Client: The target is the secretion system C-terminal sorting domain-containing protein from Ornithobacterium rhinotracheale.

Target sequence: MKKYLLVLLLAIAYMHAESFGDFQRSEAVGCQSFENKIDQDRVKLSPNPAVDSFKVYVEDGEEIKGITIYSILGSVVFNKEVSSKSKKSIEINISNLKKGKYLVKVFFADNSSEVKPLIKQ

Starting binder: NNNEEEPNFNIRQTIQMMMMAVQTLRELRRMRRRMRRTGGAPREARREVRREIRLIKRRMRQVMRDFRRLERREPASPEEARIMRMLMRQL

Here is the predicted structure of the unmutated complex.
């Protein structure tokens, strides 16, 4: 009983480790073309996958005013207004989130936003 | 609660959400196939994977409704519309 649970958990961890290494390469043909058009990298998330926390790294000259995290099923699981003047990164604690895929929406001072995938382990 | 009151995504972001949902659905279907082939996955684990598949498929239908609503206000490009149709075929 407990052994197959361990095997399942190890398989999931192995898949997530490969997914992390293959994240830049896990591309369906149509999705690859679309990603090339929308990739602006005004922020980066690291580590990804994340365990208990991650940082939002902000490019020089960018100012963010908020961060919202959505589950893959659409619920808001984190929302924070942020003043990032003079800060290069913002740490976010996600220890309370279930393992899975999330969307991190970053709001910028110019009223635009970017959405980045996050994997919580 | 109102489950439709948060269309805070534009067309491109809605497509990103659908792409992640499809990726998740594909991973779940692969996991379900592996459980069958190994012949040993417990019934509870198989039921949980099937439940997750139902939930992500419902989510994909909701995201498609949001996409159609957004199109009424701001038309998607032909490429964006094609991508959404391709993604919906995964259901």
């Amino acid at each position: 009983m407990k052994k197959y649970l361990l095997v399942l958990l190890l398989a999931i961890a192995y898949m997530h480790a490969e997914s992390f290494g293959d994240f830049q390469r896990s591309e369906a043909v149509g999705c690859q073309s679309f990603e090339n058009k929308i990739d602006q990298d005004r922020v980066k998330l690291s580590p990804n996958p994340a365990v208990d926390s991650f940082k939002v790294y902000v490019e020089d000259g960018e100012e963010i005013k908020g961060i919202t995290i959505y589950s893959i099923l659409g619920s808001v699981v984190f929302n924070k207004e942020v003043s990032s003047k003079s800060k290069k990164s913002i740490e976010i604690n996600i220890s309370n989130l279930k393992k899975g895929k999330y969307l991190v929406k970053v709001f910028f001072a110019d009223n635009s936003s970017e959405v980045k995938p996050l994997i919580k382990q | 609660n109102n489950n439709e009151e948060e269309p805070n995504f534009n067309i491109r972001q809605t497509i990103q959400m659908m792409m992640m949902a499809v990726q998740t659905l594909r991973e779940l279907r692969r996991m379900r196939r592996r459980m069958r082939r190994t012949g040993g996955a417990p019934r509870e684990a198989r039921r949980e994977v099937r439940r997750e598949i139902r939930l992500i498929k419902r989510r994909m239908r909701q995201v498609m409704r949001d996409f159609r609503r957004l199109e009424r206000r701001e038309p998607a490009s032909p490429e964006e519309a094609r991508i959404m149709r391709m993604l919906m075929r995964q259901l």

Consultant: All structures and binding effects here are computed predictions, not laboratory measurements.

Client: Are the binder substitutions Q16D and P42I predicted to help or hurt binding?

Consultant: They hurt badly. Q16, in the first helix, rests against target I38 and hydrogen-bonds to target V115's backbone, while loop residue P42 touches target Y4. The variant has no reliable placement. A short, charged aspartate may suit that nonpolar neighborhood poorly, but either substitution could be responsible.

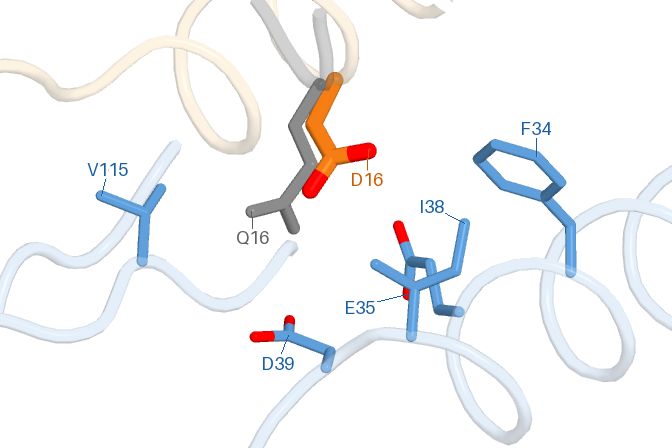
Binder Q16D near target I38 and V115, with the old side chain gray, the new one orange and target residues blue. Dashes in these pictures mark polar contacts in a single prediction; the discussion ignores those that don't recur across predictions.

Client: Do R12K, I56E and E79D reduce predicted binding?

Consultant: Yes, sharply. Binder R12 lies against target I38, second-helix I56 against target I72 and L73, and third-helix E79 bonds with target S33 and K37. No dependable pose remains. Putting a charge against two greasy side chains makes I56E my main suspect.

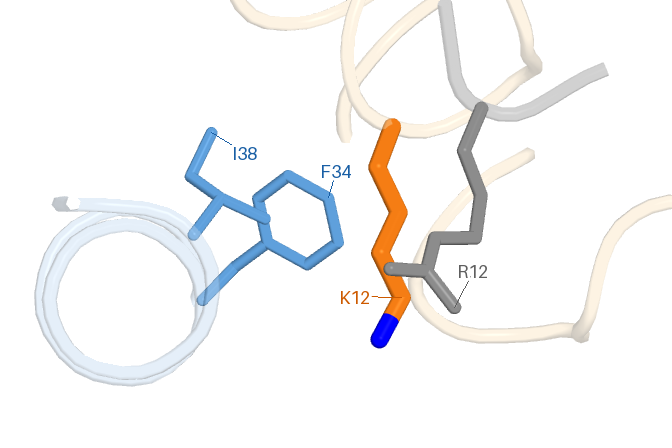
Binder R12K beside target F34 and I38.

Client: Claim: the R26T and E27D variant and the running best, still the starting binder, are predicted to bind about equally. True?

Consultant: True, so neither substitution is kept. Binder position 26 has no persistent contact either way, and D27 preserves E27's salt bridge to target K101. The pose shifts and binder M86 gains a contact. The shorter acid appears sufficient here.

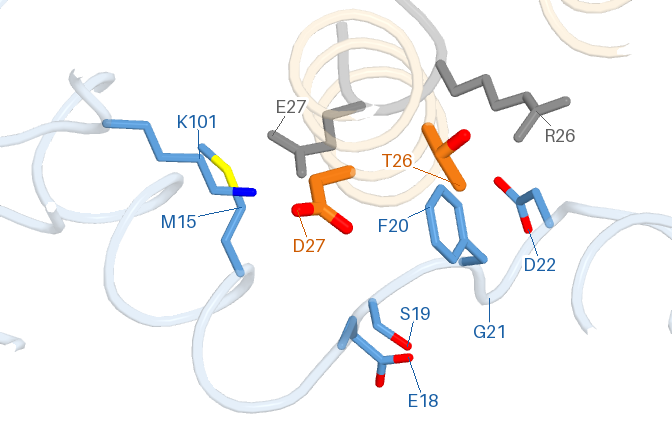
Binder E27D and R26T with target F20, G21 and K101.

Client: Is the L55R and I56T variant expected to bind worse?

Consultant: Yes, far worse. Binder L55 and I56 together cover target I72 and L73, an oily patch on a loop. The variant finds no convincing pose, plausibly because charged arginine and small, polar threonine make a poor cover for it.

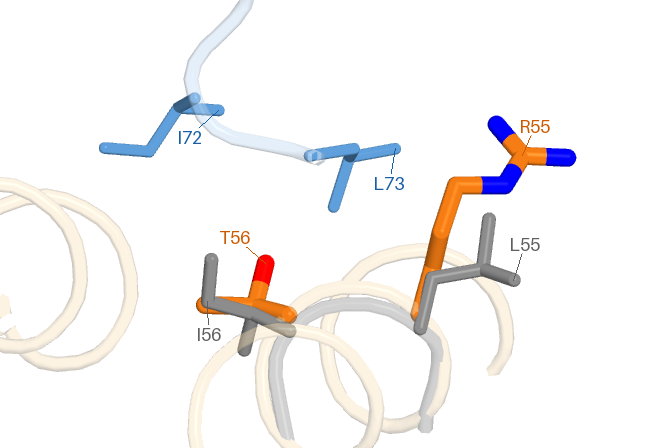
Binder L55R and I56T beside target I72 and L73.

Client: True or false: M19N, R59S and I83W weaken predicted binding.

Consultant: True, greatly. Binder M19 touches target C31 and F34, I83 also meets F34, and R59 lies along target L73, hydrogen-bonding to its backbone. The variant's placement is uncertain. Serine may be too short and tryptophan too bulky, but their effects cannot be separated.

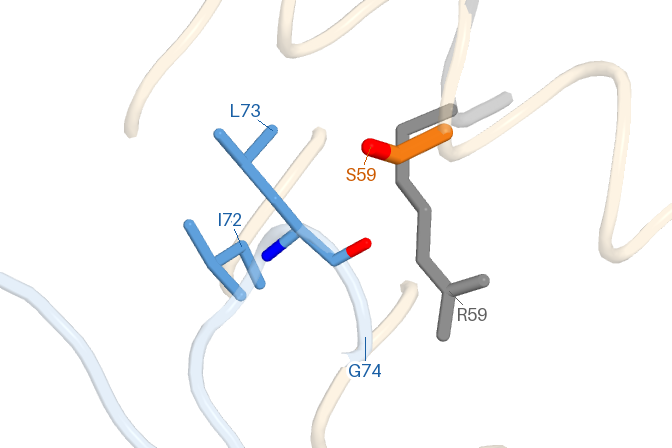
Binder R59S near target I72, L73 and G74.

Client: Do Q16V and A21L help or hurt in the predictions?

Consultant: They help, and this design becomes the running best. Binder V16 gives up glutamine's hydrogen bond but nestles against target I38 and V115. L21 reaches target I72, which alanine only grazes. As the pose shifts, binder F9 gains target L103, while binder M20 loses it and L55 leaves target L73. Better nonpolar packing probably explains the gain, though the credit belongs to the pair.

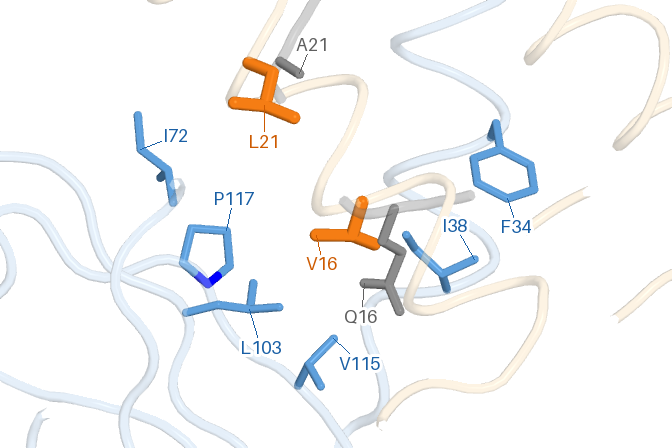
Binder Q16V and A21L among target I38, I72 and V115.

Client: On that background, do F9D, I15W and R89M reduce predicted binding?

Consultant: Yes, severely. Binder F9, in the loop before the first helix, sits against target Y70, L103, K105 and V115. Binder I15 touches target F34, and R89 has no lasting partner. No credible pose emerges. Aspartate cannot supply the ring's broad nonpolar face, and tryptophan may add crowding.

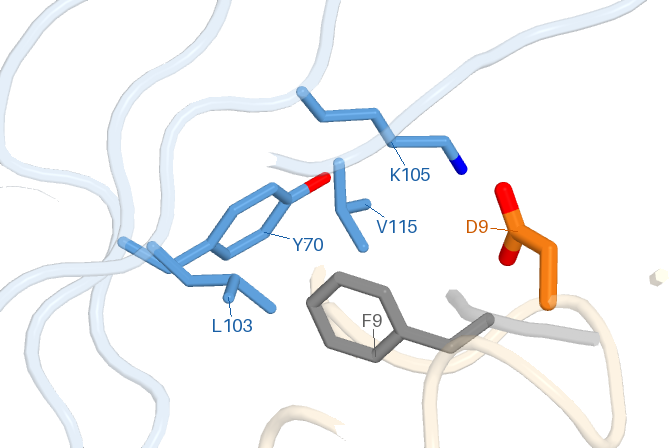
Binder F9D facing target Y70, L103, K105 and V115.

Client: Claim: the N8I and F9M variant and the running best have about equal predicted binding. True?

Consultant: False; the variant is far worse. Binder I8 keeps asparagine's contact with target Y70 and its hydrogen bond to target K105, which uses the binder's backbone. M9 retains target Y70 and L103 but loses K105 and V115 in a shifted pose. A flexible chain may fill this site less well than phenylalanine does.

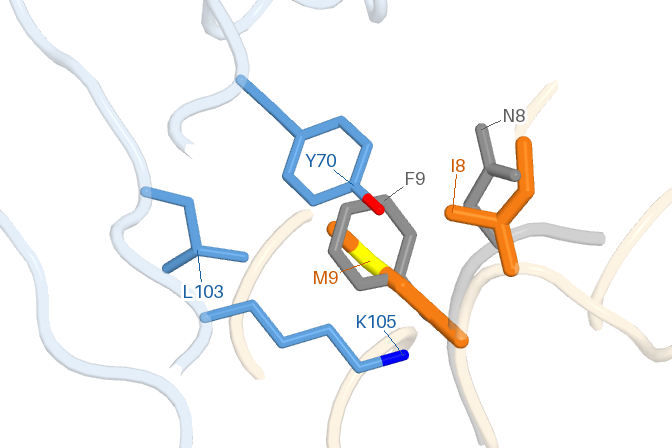
Binder F9M and N8I with target Y70, L103 and K105.

Client: Is the M19Q, R59F and L87V variant expected to bind worse?

Consultant: Yes, much worse, with no trustworthy pose. In the running best, binder M19 touches target C31, F34 and E35, R59 hydrogen-bonds to the backbone of target I72 and L73, and L87 has no regular contact. Phenylalanine's side chain cannot make those bonds, which may contribute.

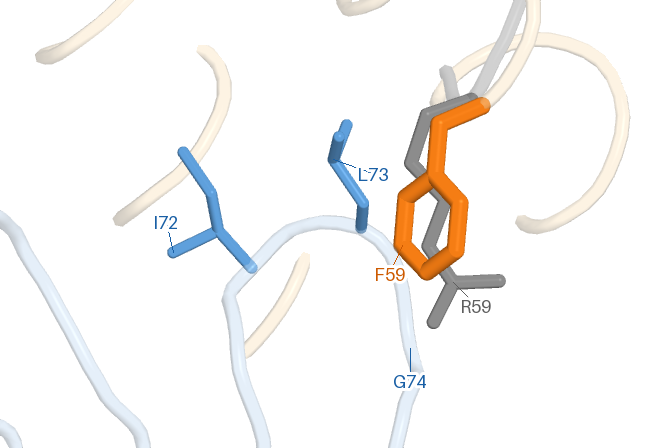
Binder R59F beside target I72, L73 and G74.

Client: True or false: F9Y and E27I make this a weaker binder in the model.

Consultant: True, far weaker, and its position is unresolved. Tyrosine adds a hydroxyl to the binder ring seated among target Y70, L103 and V115, while isoleucine removes the acid paired with target K101. Either an awkwardly buried polar group or the missing salt bridge could be costly.

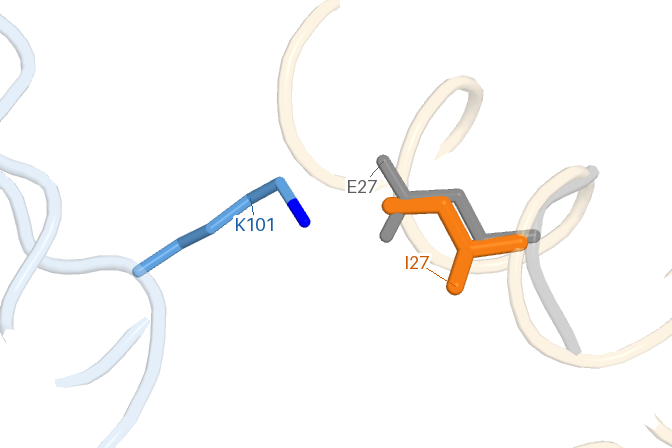
Binder E27I near target K101.

Client: Are Q13H, E27R and R30I predicted to help or hurt?

Consultant: They hurt considerably. Binder H13 touches target S113 and V115 but lacks glutamine's hydrogen bond to S113. R27 puts a positive charge beside target K101, replacing attraction with likely repulsion. Binder position 30 has no stable contact either way. The pose moves, and both lost polar interactions may matter.

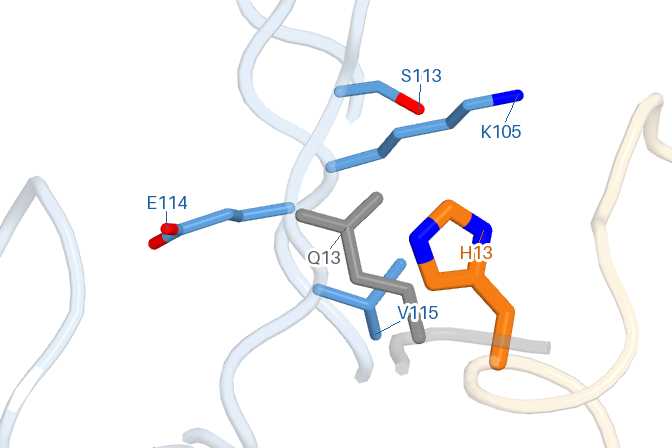
Binder Q13H near target S113, E114 and V115.

Client: Do F9W, R12Y and M86Y reduce predicted binding?

Consultant: Yes, heavily. Binder W9 keeps target Y70, L103 and V115 but loses K105. Y12 adds target F34 and K37 to arginine's contact with I38. Y86 meets target H16 and F23, whereas methionine only brushes target C31. The bulky rings may push the binder out of its preferred seat, so touching more surface need not help.

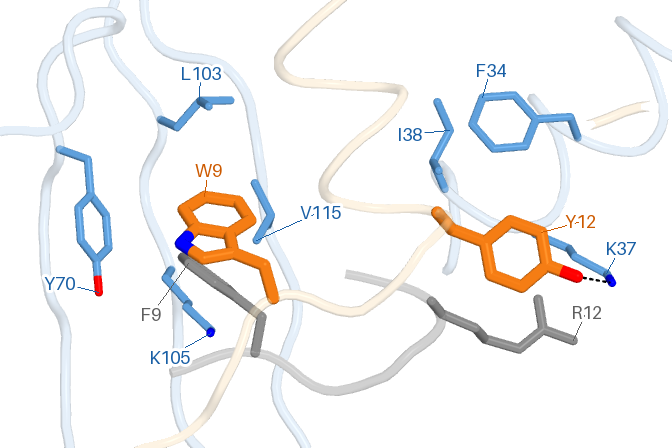
Binder F9W and R12Y with target F34, K37, I38, Y70 and L103.

Client: Claim: the R12Y and R26Y variant matches the running best in predicted binding. True?

Consultant: False; it is worse. Binder Y12 trades target I38 for F34 and K37, and Y26 loses arginine's faint contact with target F20 and G21. In the shifted pose, binder F9 leaves target L103, binder M20 gains it, and V16 leaves target V115. Tyrosine at 12 may disturb the helix's seating, though it is never tested alone.

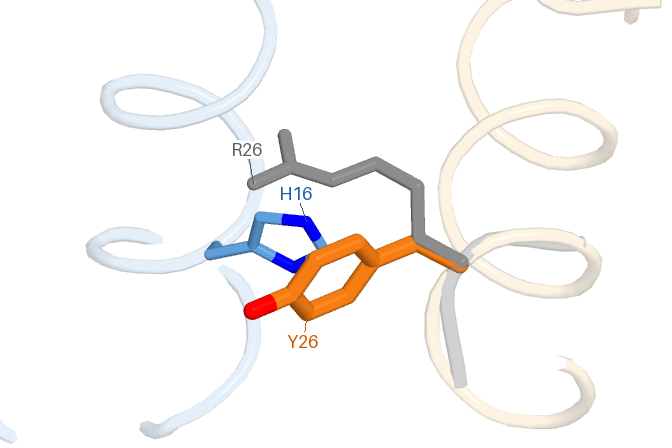
Binder R26Y with target H16.

Client: Is the R26K and R59F variant expected to bind worse?

Consultant: Yes, far worse. Binder K26 has no consistent partner. F59 lies against target L73 and G74 in an altered pose, without arginine's hydrogen bonds to the backbone of target I72 and L73. Since position 26 is peripheral, I infer that this target loop needs a hydrogen-bond donor as well as nonpolar cover.

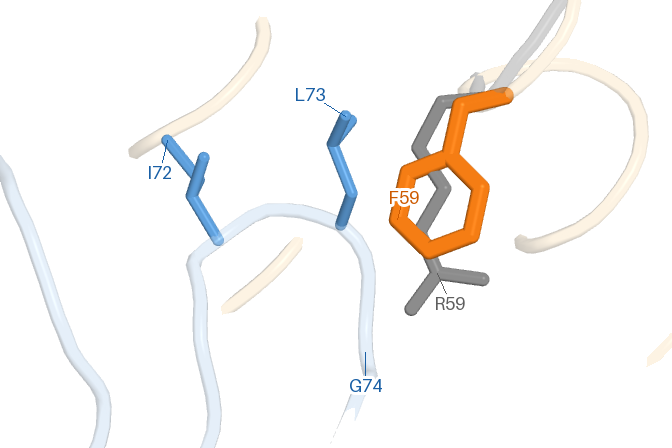
Binder R59F against target I72, L73 and G74.

Client: True or false: F9G and R26E weaken predicted binding.

Consultant: True, drastically, leaving no well-defined pose. Glycine removes the binder ring that fills the site around target Y70 and L103, and it loosens the loop. That seems likelier to matter than reversing the charge at binder position 26, which only skims the target.

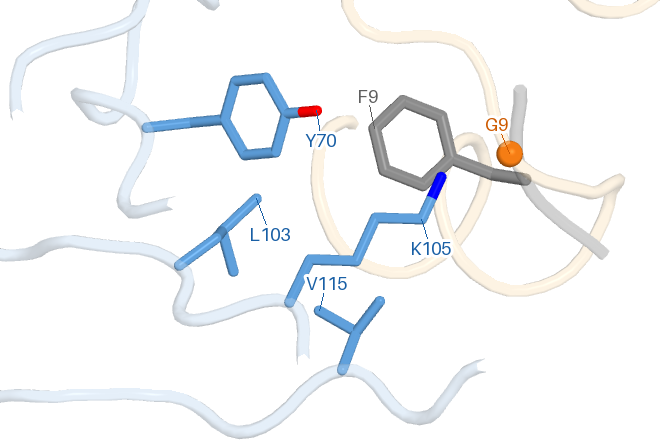
Binder F9G near target Y70, L103, K105 and V115.

Client: Do Q13E, M19R and M20V help or hurt predicted binding?

Consultant: They help, and all three join the running best. Binder E13 keeps the hydrogen bond to target S113 and adds one to target E114's backbone, a natural role for a carboxylate. R19 retains only target F34 of methionine's partners. The smaller V20 keeps target K101 and gains L103, giving up I72, Y102 and P117.

The binder resettles, with I15 reaching target I38 and L55 regaining target L73, while F9 loses target L103 and V16 loses target V115. The added hydrogen bond and new fit may both contribute, but no substitution is isolated.

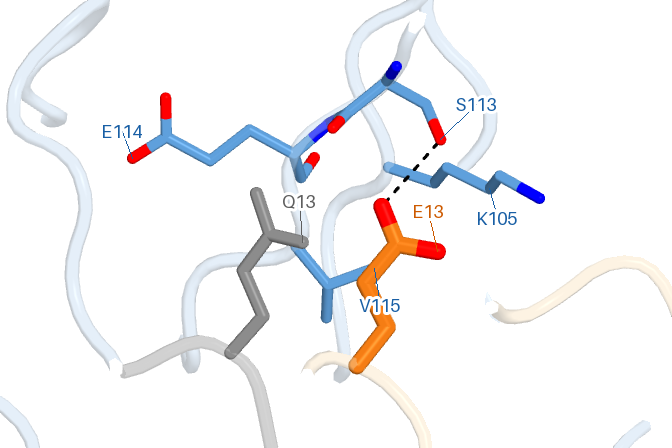
Binder Q13E with target K105, S113, E114 and V115.

Client: From there, do M17R, Q23P and E48Q reduce predicted binding?

Consultant: Yes, steeply. Binder R17 still touches target L103 but brings charge to a nonpolar spot. P23 contacts target F23 instead of K101, and position 48 stays unengaged. Binder T24 gains a hydrogen bond to target K101, but L55 and I56 lose target L73 and I72. Proline may distort the first helix and unseat the second.

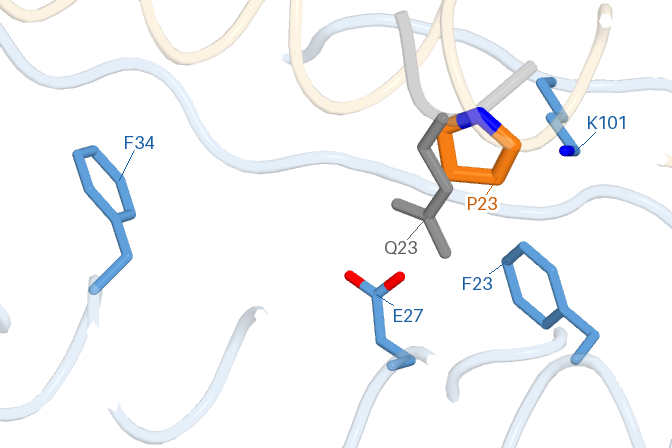
Binder Q23P near target F23 and K101.

Client: Claim: the E52Y and M86R variant and the running best are predicted to bind about equally. True?

Consultant: False; the variant is worse. Neither original binder residue holds a persistent contact. Y52 only grazes target I72 and L73, and R86 finds no regular partner. The pose shifts, but the contacts do not explain the decline.

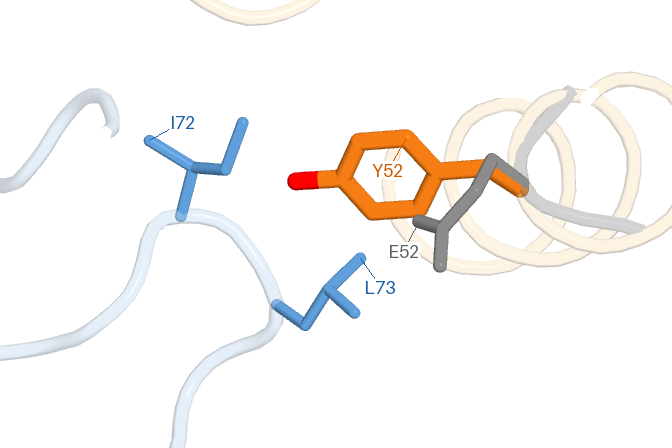
Binder E52Y near target I72 and L73.

Client: Which design is best overall?

Consultant: The one carrying Q13E, Q16V, M19R, M20V and A21L. Its predicted binding is far better than the starting binder's, and its interface is confidently modelled.

Final binder: NNNEEEPNFNIRETIVMMRVLVQTLRELRRMRRRMRRTGGAPREARREVRREIRLIKRRMRQVMRDFRRLERREPASPEEARIMRMLMRQL

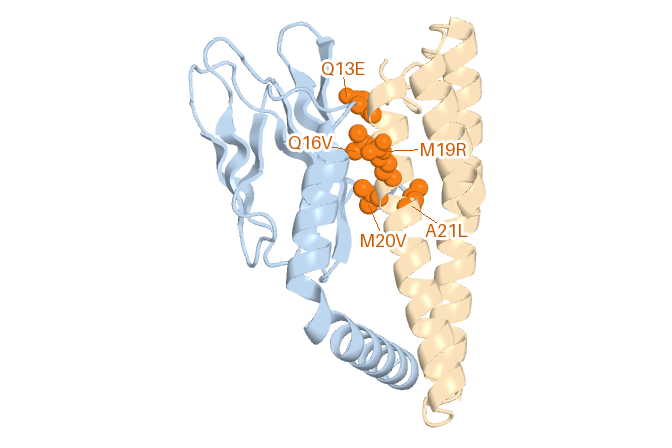
The final complex, with the target pale blue, the binder pale orange and side chains differing from the start as orange spheres.

Client: What does this target want from a binder?

Consultant: The predictions favor nonpolar cover with well-placed polar anchors, although grouped substitutions make each position's preference an inference. Binder L21, L55 and I56 cover target I72 and L73, while M17 and a compact V20 meet target L103. Phenylalanine at binder position 9 sits against target Y70 and K105, and every design replacing it fares far worse. Binder R12, I15 and R19 lie against target I38 and F34.

The favored anchors are binder E13 for target S113 and the E114 backbone, an acid at binder position 27 for target K101, and binder R59 for the backbone of target I72 and L73. Binder N8's backbone also bonds to target K105, and binder R30 and E79 pair with target E18 and K37.

The predictions discourage charged or polar replacements at binder positions 55 and 56, a positive charge at 27, losing the donor at 59, proline within the first helix, and large rings added merely to reach more surface.